# Nanobody variants against a Burkholderiaceae GFA family protein

Target, a GFA family protein from Burkholderiaceae: MDNTVYRGSCLCGGVKLSLAAGPLAVALCHCQHCQKQSGSAFSAAMIVPAAAVEIDGTLSEFIDTSDSGQAVSRRFCGVCGSPVQTASAATDAQGITVIKAGLMDLPSMPAPQMQIYCDRAVSWMPDLPGTARFDRMPPAAESPSKE

Starting nanobody (numbered sequentially along the chain): QVQLVESGGGLVQAGGSLRLSCAVSGRTSDIYSVGWFRQAPGKEREFVATIFWVLGWALYADSVKGRFTISRDTAKNMVFLQMNSLKIEDTALYYCAVRPLGLGGPYDREDSYDYWGQGTQVTVSS

Folding the sequences together gives this model.
Amino acid sequence: MDNTVYRGSCLCGGVKLSLAAGPLAVALCHCQHCQKQSGSAFSAAMIVPAAAVEIDGTLSEFIDTSDSGQAVSRRFCGVCGSPVQTASAATDAQGITVIKAGLMDLPSMPAPQMQIYCDRAVSWMPDLPGTARFDRMPPAAESPSKE
Amino acid sequence: QVQLVESGGGLVQAGGSLRLSCAVSGRTSDIYSVGWFRQAPGKEREFVATIFWVLGWALYADSVKGRFTISRDTAKNMVFLQMNSLKIEDTALYYCAVRPLGLGGPYDREDSYDYWGQGTQVTVSS
Repeated sequence: MDNTVYRGSCLCGGVKLSLAAGPLAVALCHCQHCQKQSGSAFSAAMIVPAAAVEIDGTLSEFIDTSDSGQAVSRRFCGVCGSPVQTASAATDAQGITVIKAGLMDLPSMPAPQMQIYCDRAVSWMPDLPGTARFDRMPPAAESPSKE
Repeated sequence: QVQLVESGGGLVQAGGSLRLSCAVSGRTSDIYSVGWFRQAPGKEREFVATIFWVLGWALYADSVKGRFTISRDTAKNMVFLQMNSLKIEDTALYYCAVRPLGLGGPYDREDSYDYWGQGTQVTVSS
């Protein structure tokens, strides 16, 4: 039997996805690349363990360069255009991947805890209570190197 | 079934520092984030800081930004709260809490966290 926690699909149904674990973080990304890719004021991104993701169907790919200068694989359904997945060498090295939250079947679309790249947010975007805002990525935690 | 044990509390003078530790045990494979909350006498428990377990990203209450640093060691299942420039108003019972993987909710609400430790007392004197 399938132990999948969350399911989703692209607009036409040709790409189906299953997540065996809940997201590690959920963010709204306001960077201009995400705005253009989503056709929206922001992208809703689920950061998930790559091993927890199963994708059935064929994805098309656009290799992009992020604001930080890194190569980014933006994967989408070539039939309906739905954005599906974003990956990079950095996310691969961490064993994670990014899934576009809009693909998830309701009610399993998770709520965000943070908004990133807010220095690029559209000026008419209202505040979203219950989220932390960052101009870019949130800072990394310090190492607990002391005894 | 997750168990949390805080340590490192104590008495410290204003302007001083303390480092709190939280040992996480039991079923640790499904941790979304680990946070610190505090409760002063006669007050409601309030959010202090949280760290995303896998990603290492940290979020802070405005009252502690720049003074407190949360960190974690996933190999040892430990979370730490380094508290610098302590003030008398930081006096409280400090709780460690775990938010398991799942859907949604604000990062700074008590009801987003399912498992709680017993707390460790921090007392800041003048």

All structures and binding effects described here were computed, not measured.

## Y32->I and L101->F

The first candidate, Y32->I in CDR1 with L101->F in CDR3, ranked lower than the starting design. Y32 had lain against target P23, L24, A25 and Q113, hydrogen-bonding to the last, while L101 grazed target G22–L24. No reliable complex was predicted, leaving the cause unclear.

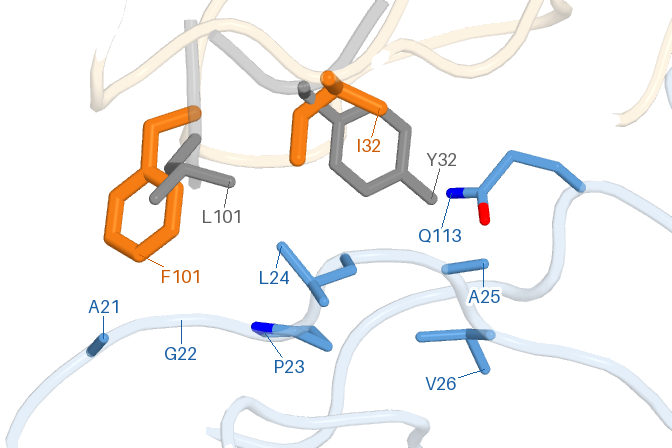
Y32->I and L101->F beside target P23, L24 and Q113, with old side chains gray, new ones orange and target residues blue. Throughout, dashed lines are the polar contacts of just the one model drawn; the text counts only contacts that most of the models share.

## L59->K and Y107->N

Combining L59->K (CDR2) with Y107->N (CDR3) was predicted to be very damaging, and gave no dependable placement. L59 had contacted target A132 and F134, and Y107 target Q113 and G130–A132. Charged or small polar side chains probably cover this largely nonpolar patch poorly.

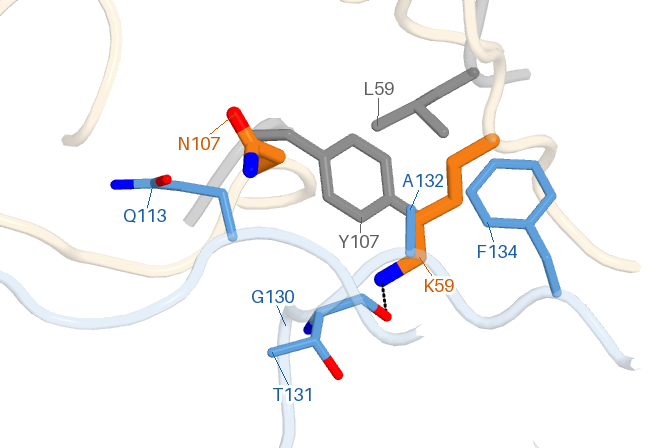
Y107->N and L59->K near target Q113, A132 and F134.

## I51->L and R99->S

With I51->L (CDR2) and R99->S (CDR3), the design ranked lower and its binding mode became uncertain. I51 had touched target A141, and R99 only brushed target Q113. Such modest contacts did not explain the decline.

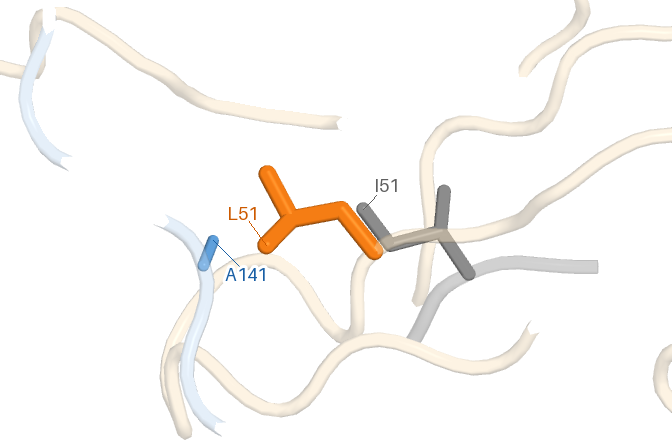
I51->L next to target A141.

## F52->L and L55->Q

The CDR2 mutations F52->L and L55->Q made the modelled interaction much weaker, with no trustworthy pose. F52 had rested against target A25, Q113 and M114, and L55 against target L24 and I47. Removing a ring and adding an amide may both have eroded hydrophobic packing.

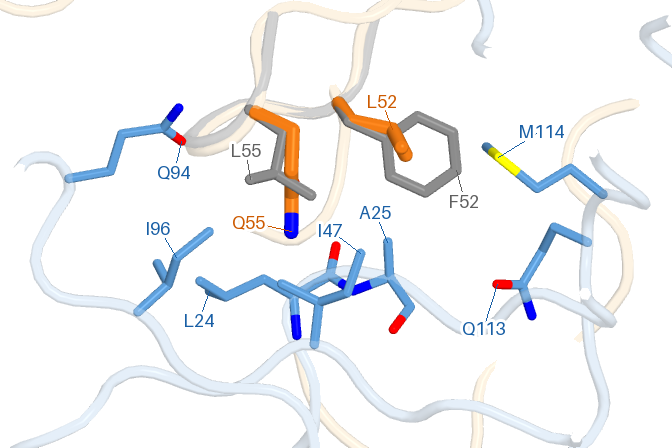
L55->Q and F52->L near target L24, I47 and M114, with the variant laid onto the earlier design's pose.

## L103->W and Y107->S

Two CDR3 mutations, L103->W and Y107->S, ranked far lower and left the complex unresolved. Tryptophan may have fitted poorly where L103 met target Y6, S108 and P110, while serine could hardly replace the ring lying along target G130–A132.

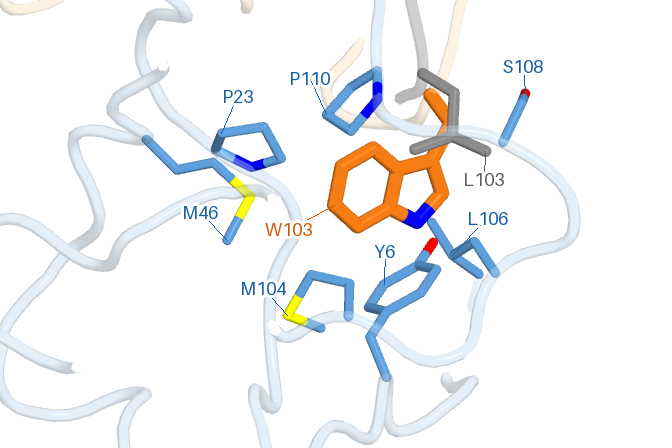
L103->W among target Y6, S108 and P110.

## I51->N and F52->Y

A large drop in rank followed I51->N with F52->Y, and no credible pose emerged. Both added polarity where nonpolar side chains had met the target, at A141 and at A25 and M114 respectively. Burying polar groups without partners could account for the loss.

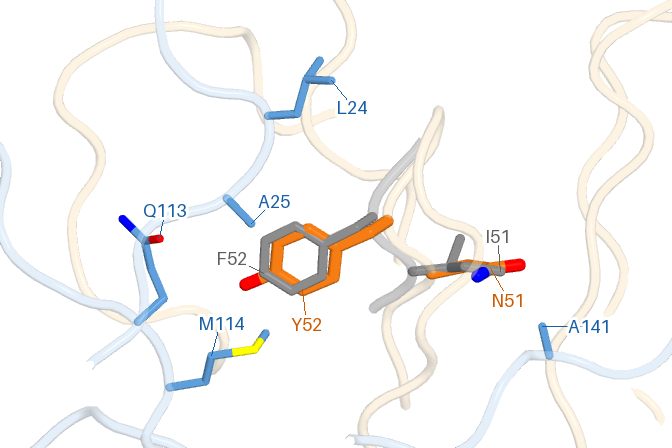
F52->Y and I51->N near target A25, M114 and A141.

## F52->L and L103->I

Pairing F52->L with L103->I was predicted to be severely damaging, again without a reliable complex. Both positions stayed hydrophobic, suggesting that shape mattered, whether for the ring against target M114 or the leucine beside target Y6 and P110.

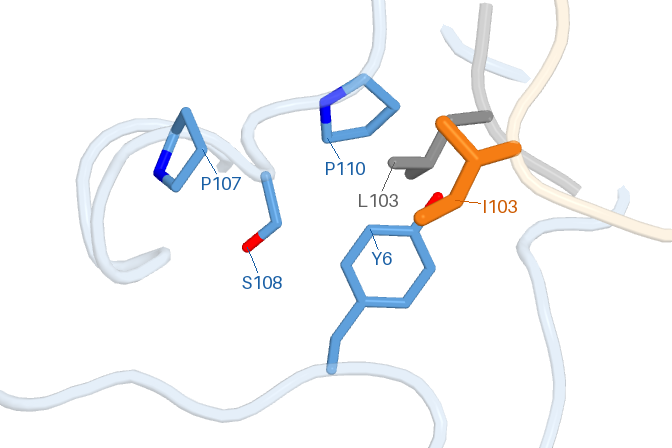
L103->I beside target Y6, S108 and P110.

## V54->R and Y107->F

The modelled interaction became stronger with V54->R (CDR2) and Y107->F. R54 kept valine's contact with target L24 and was long enough to hydrogen-bond to the backbone of target Q94. F107 retained tyrosine's contacts and gained a backbone-to-backbone hydrogen bond with target G130, so the hydroxyl appeared dispensable. Binder Y32 also bonded to the backbone of target V26. Their separate contributions were unknown, and both mutations entered the running best.

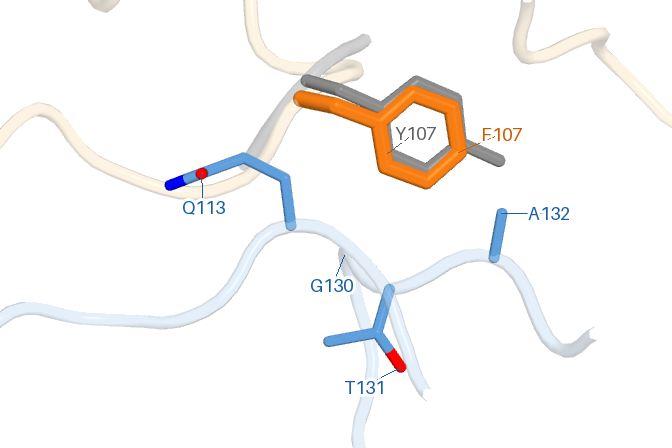
Y107->F against target Q113 and G130–A132.

## R27->Y and F52->Y

R27->Y (CDR1) with F52->Y ranked far below the running best and could not be placed with confidence. R27 had contacted only the target's terminal M1. The repeated F52->Y seemed the likelier cause, perhaps because its hydroxyl suited the surface around target A25 and M114 poorly.

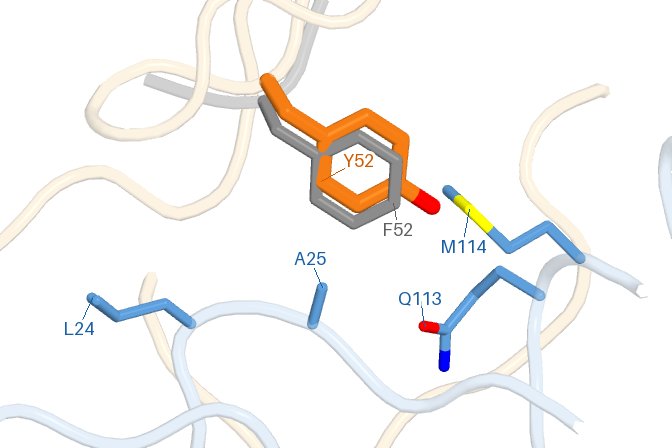
F52->Y near target A25, Q113 and M114.

## S29->Y and L55->I

Introducing S29->Y (CDR1) and L55->I weakened the modelled interaction. Neither residue at position 29 engaged the target consistently. I55 kept target L24 but lost I47, suggesting that branching nearer the backbone shortened its reach. Binder R27 also lost target M1, and Y32 its bond to target V26.

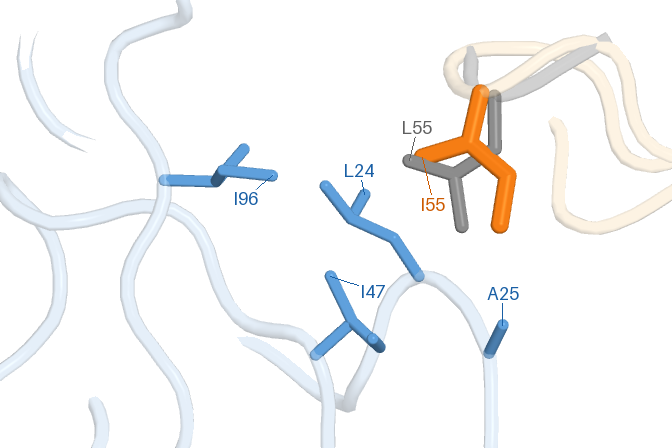
L55->I near target L24 and I47.

## Y32->A and I51->L

Y32->A together with I51->L was predicted to be advantageous and became the running best. A32 touched only target L24, giving up tyrosine's other contacts and hydrogen bonds, and L51 merely skimmed target A141. Binder P106 and F107 lost a contact and a hydrogen bond, respectively, with target G130. However, binder R99 now hydrogen-bonded to the backbone of target L24, and L101 settled against that residue. Removing the ring may have let CDR3 approach this segment.

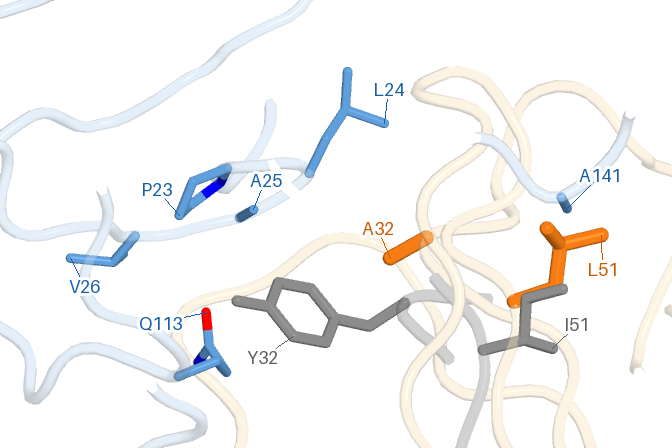
Y32->A and I51->L near target P23–V26, Q113 and A141.

## R27->M and R54->F

The candidate carrying R27->M and R54->F ranked lower. M27 lost target M1. F54 still met target L24 but could not supply arginine's hydrogen bonds to the backbone of target Q94 and G95. These losses apparently outweighed binder P106 regaining target G130.

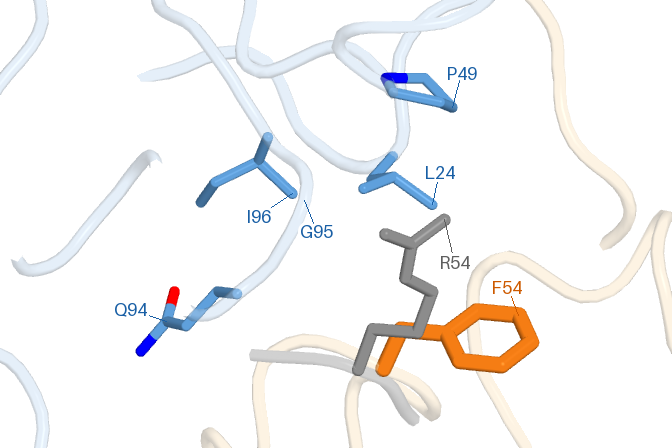
R54->F beside target L24, Q94 and G95.

## L51->M and A58->D

In CDR2, L51->M with A58->D gave a weaker modelled interaction, despite a new backbone hydrogen bond between binder G102 and target P23. M51 lost the faint contact with target A141. D58 touched A141 as alanine had, possibly at the cost of placing a charge against a nonpolar residue.

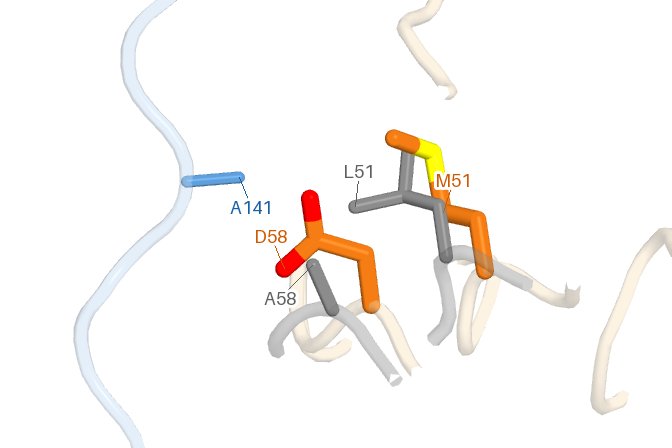
A58->D and L51->M beside target A141.

## D30->L and W57->F

D30->L (CDR1) and W57->F (CDR2) were predicted to be tolerated, with no clear gain, and were not kept. L30 lost a marginal contact with target M1. The smaller F57 ring held target M114 and P138 but released I47 and M137. A new contact between binder L55 and target I96 may have compensated.

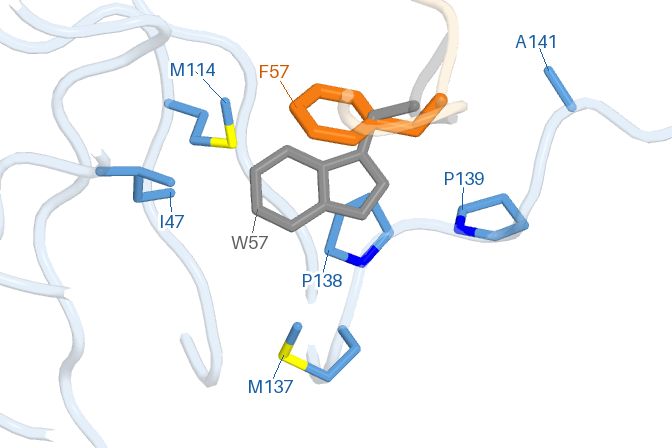
W57->F among target I47, M114, M137 and P138.

## R27->K and A32->V

The ranking was essentially unchanged by R27->K and A32->V, so the running best stood. K27 lost target M1, while V32 touched target L24 as alanine had. Binder R99 and L101 lost their interactions with L24, and L103 its contact with target P110, at little apparent cost.

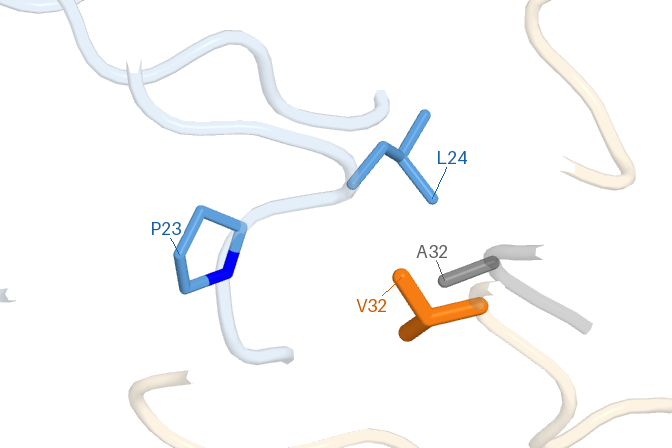
A32->V next to target P23 and L24.

## L51->I and D108->N

The reversion L51->I, combined with D108->N in CDR3, ranked higher, and both were carried forward. I51, like leucine, only grazed target A141. N108 brushed target G130, whereas aspartate had made no consistent contact. Binder P106 regained G130, and F107 recovered its backbone hydrogen bond to it. Removing the charge may have helped the loop settle there, although the mutations were not tested separately.

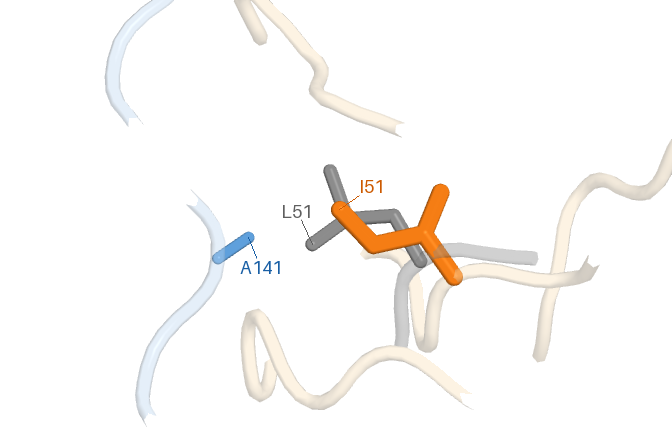
L51->I next to target A141.

## D30->G and G104->L

D30->G with G104->L (CDR3) made the modelled interaction far weaker. G30 lost target M1. G104 had lightly touched target A111 and Q113, whereas leucine engaged target P23, V26 and P110. Binder A32, A58 and L101 gained interactions too, but R19 lost its salt bridge to target E147, F52 its contact with target Q113, and R54 its bond to target Q94. The added bulk may have shifted the whole nanobody.

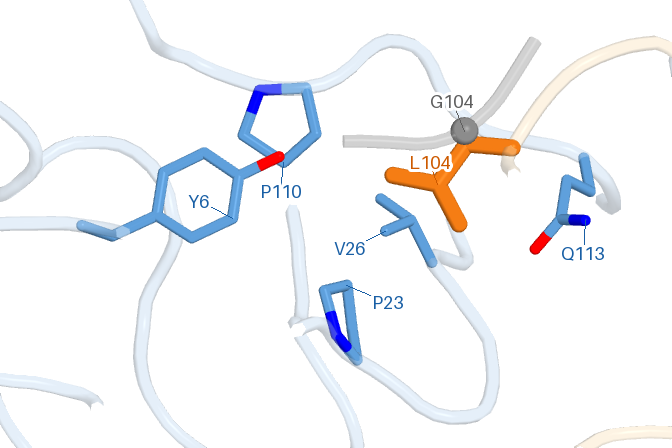
G104->L among target P23, V26, P110 and Q113.

## Final design and target preferences

The overall best carried Y32->A, V54->R, Y107->F and D108->N. It ranked far higher than the start, with moderate confidence in its predicted interface.

Final nanobody: QVQLVESGGGLVQAGGSLRLSCAVSGRTSDIASVGWFRQAPGKEREFVATIFWRLGWALYADSVKGRFTISRDTAKNMVFLQMNSLKIEDTALYYCAVRPLGLGGPFNREDSYDYWGQGTQVTVSS

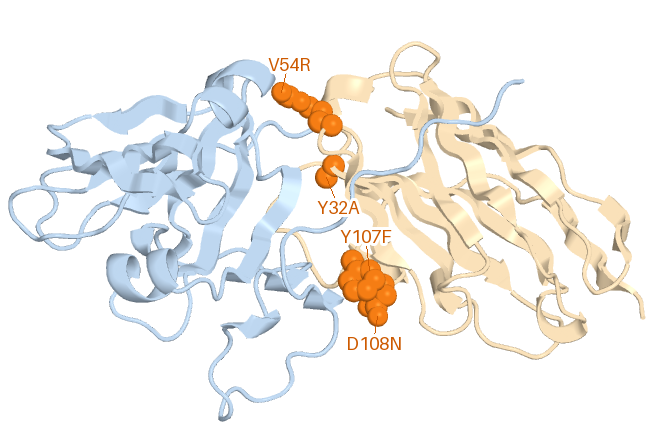
The final complex, with the target pale blue, the binder pale orange and side chains that differ from the start as orange spheres.

Because mutations came in pairs, preferences at single positions remain inferences. The predictions favored a hydrophobic CDR2: F52 against target A25, Q113 and M114, L55 reaching target L24 and I47, W57 or F57 against target M114 and P138, and L59 against target A132 and F134. Beside these, position 54 favored arginine, a long hydrogen-bond donor reaching the backbone of target Q94.

In CDR3, the predictions favored L103 against target Y6, S108 and P110, glycine at 104, an aromatic F107 along target G130–A132, and neutral N108. Backbone hydrogen bonds from binder L103, G105 and F107 to target A111, Q113 and G130 held this loop. A small residue sufficed at binder position 32, and framework R19 paired with target E147.

The predictions argued against replacing F52 or L103, even conservatively, and against polar residues at 55 or 59, small polar ones at 107, or bulk at 104.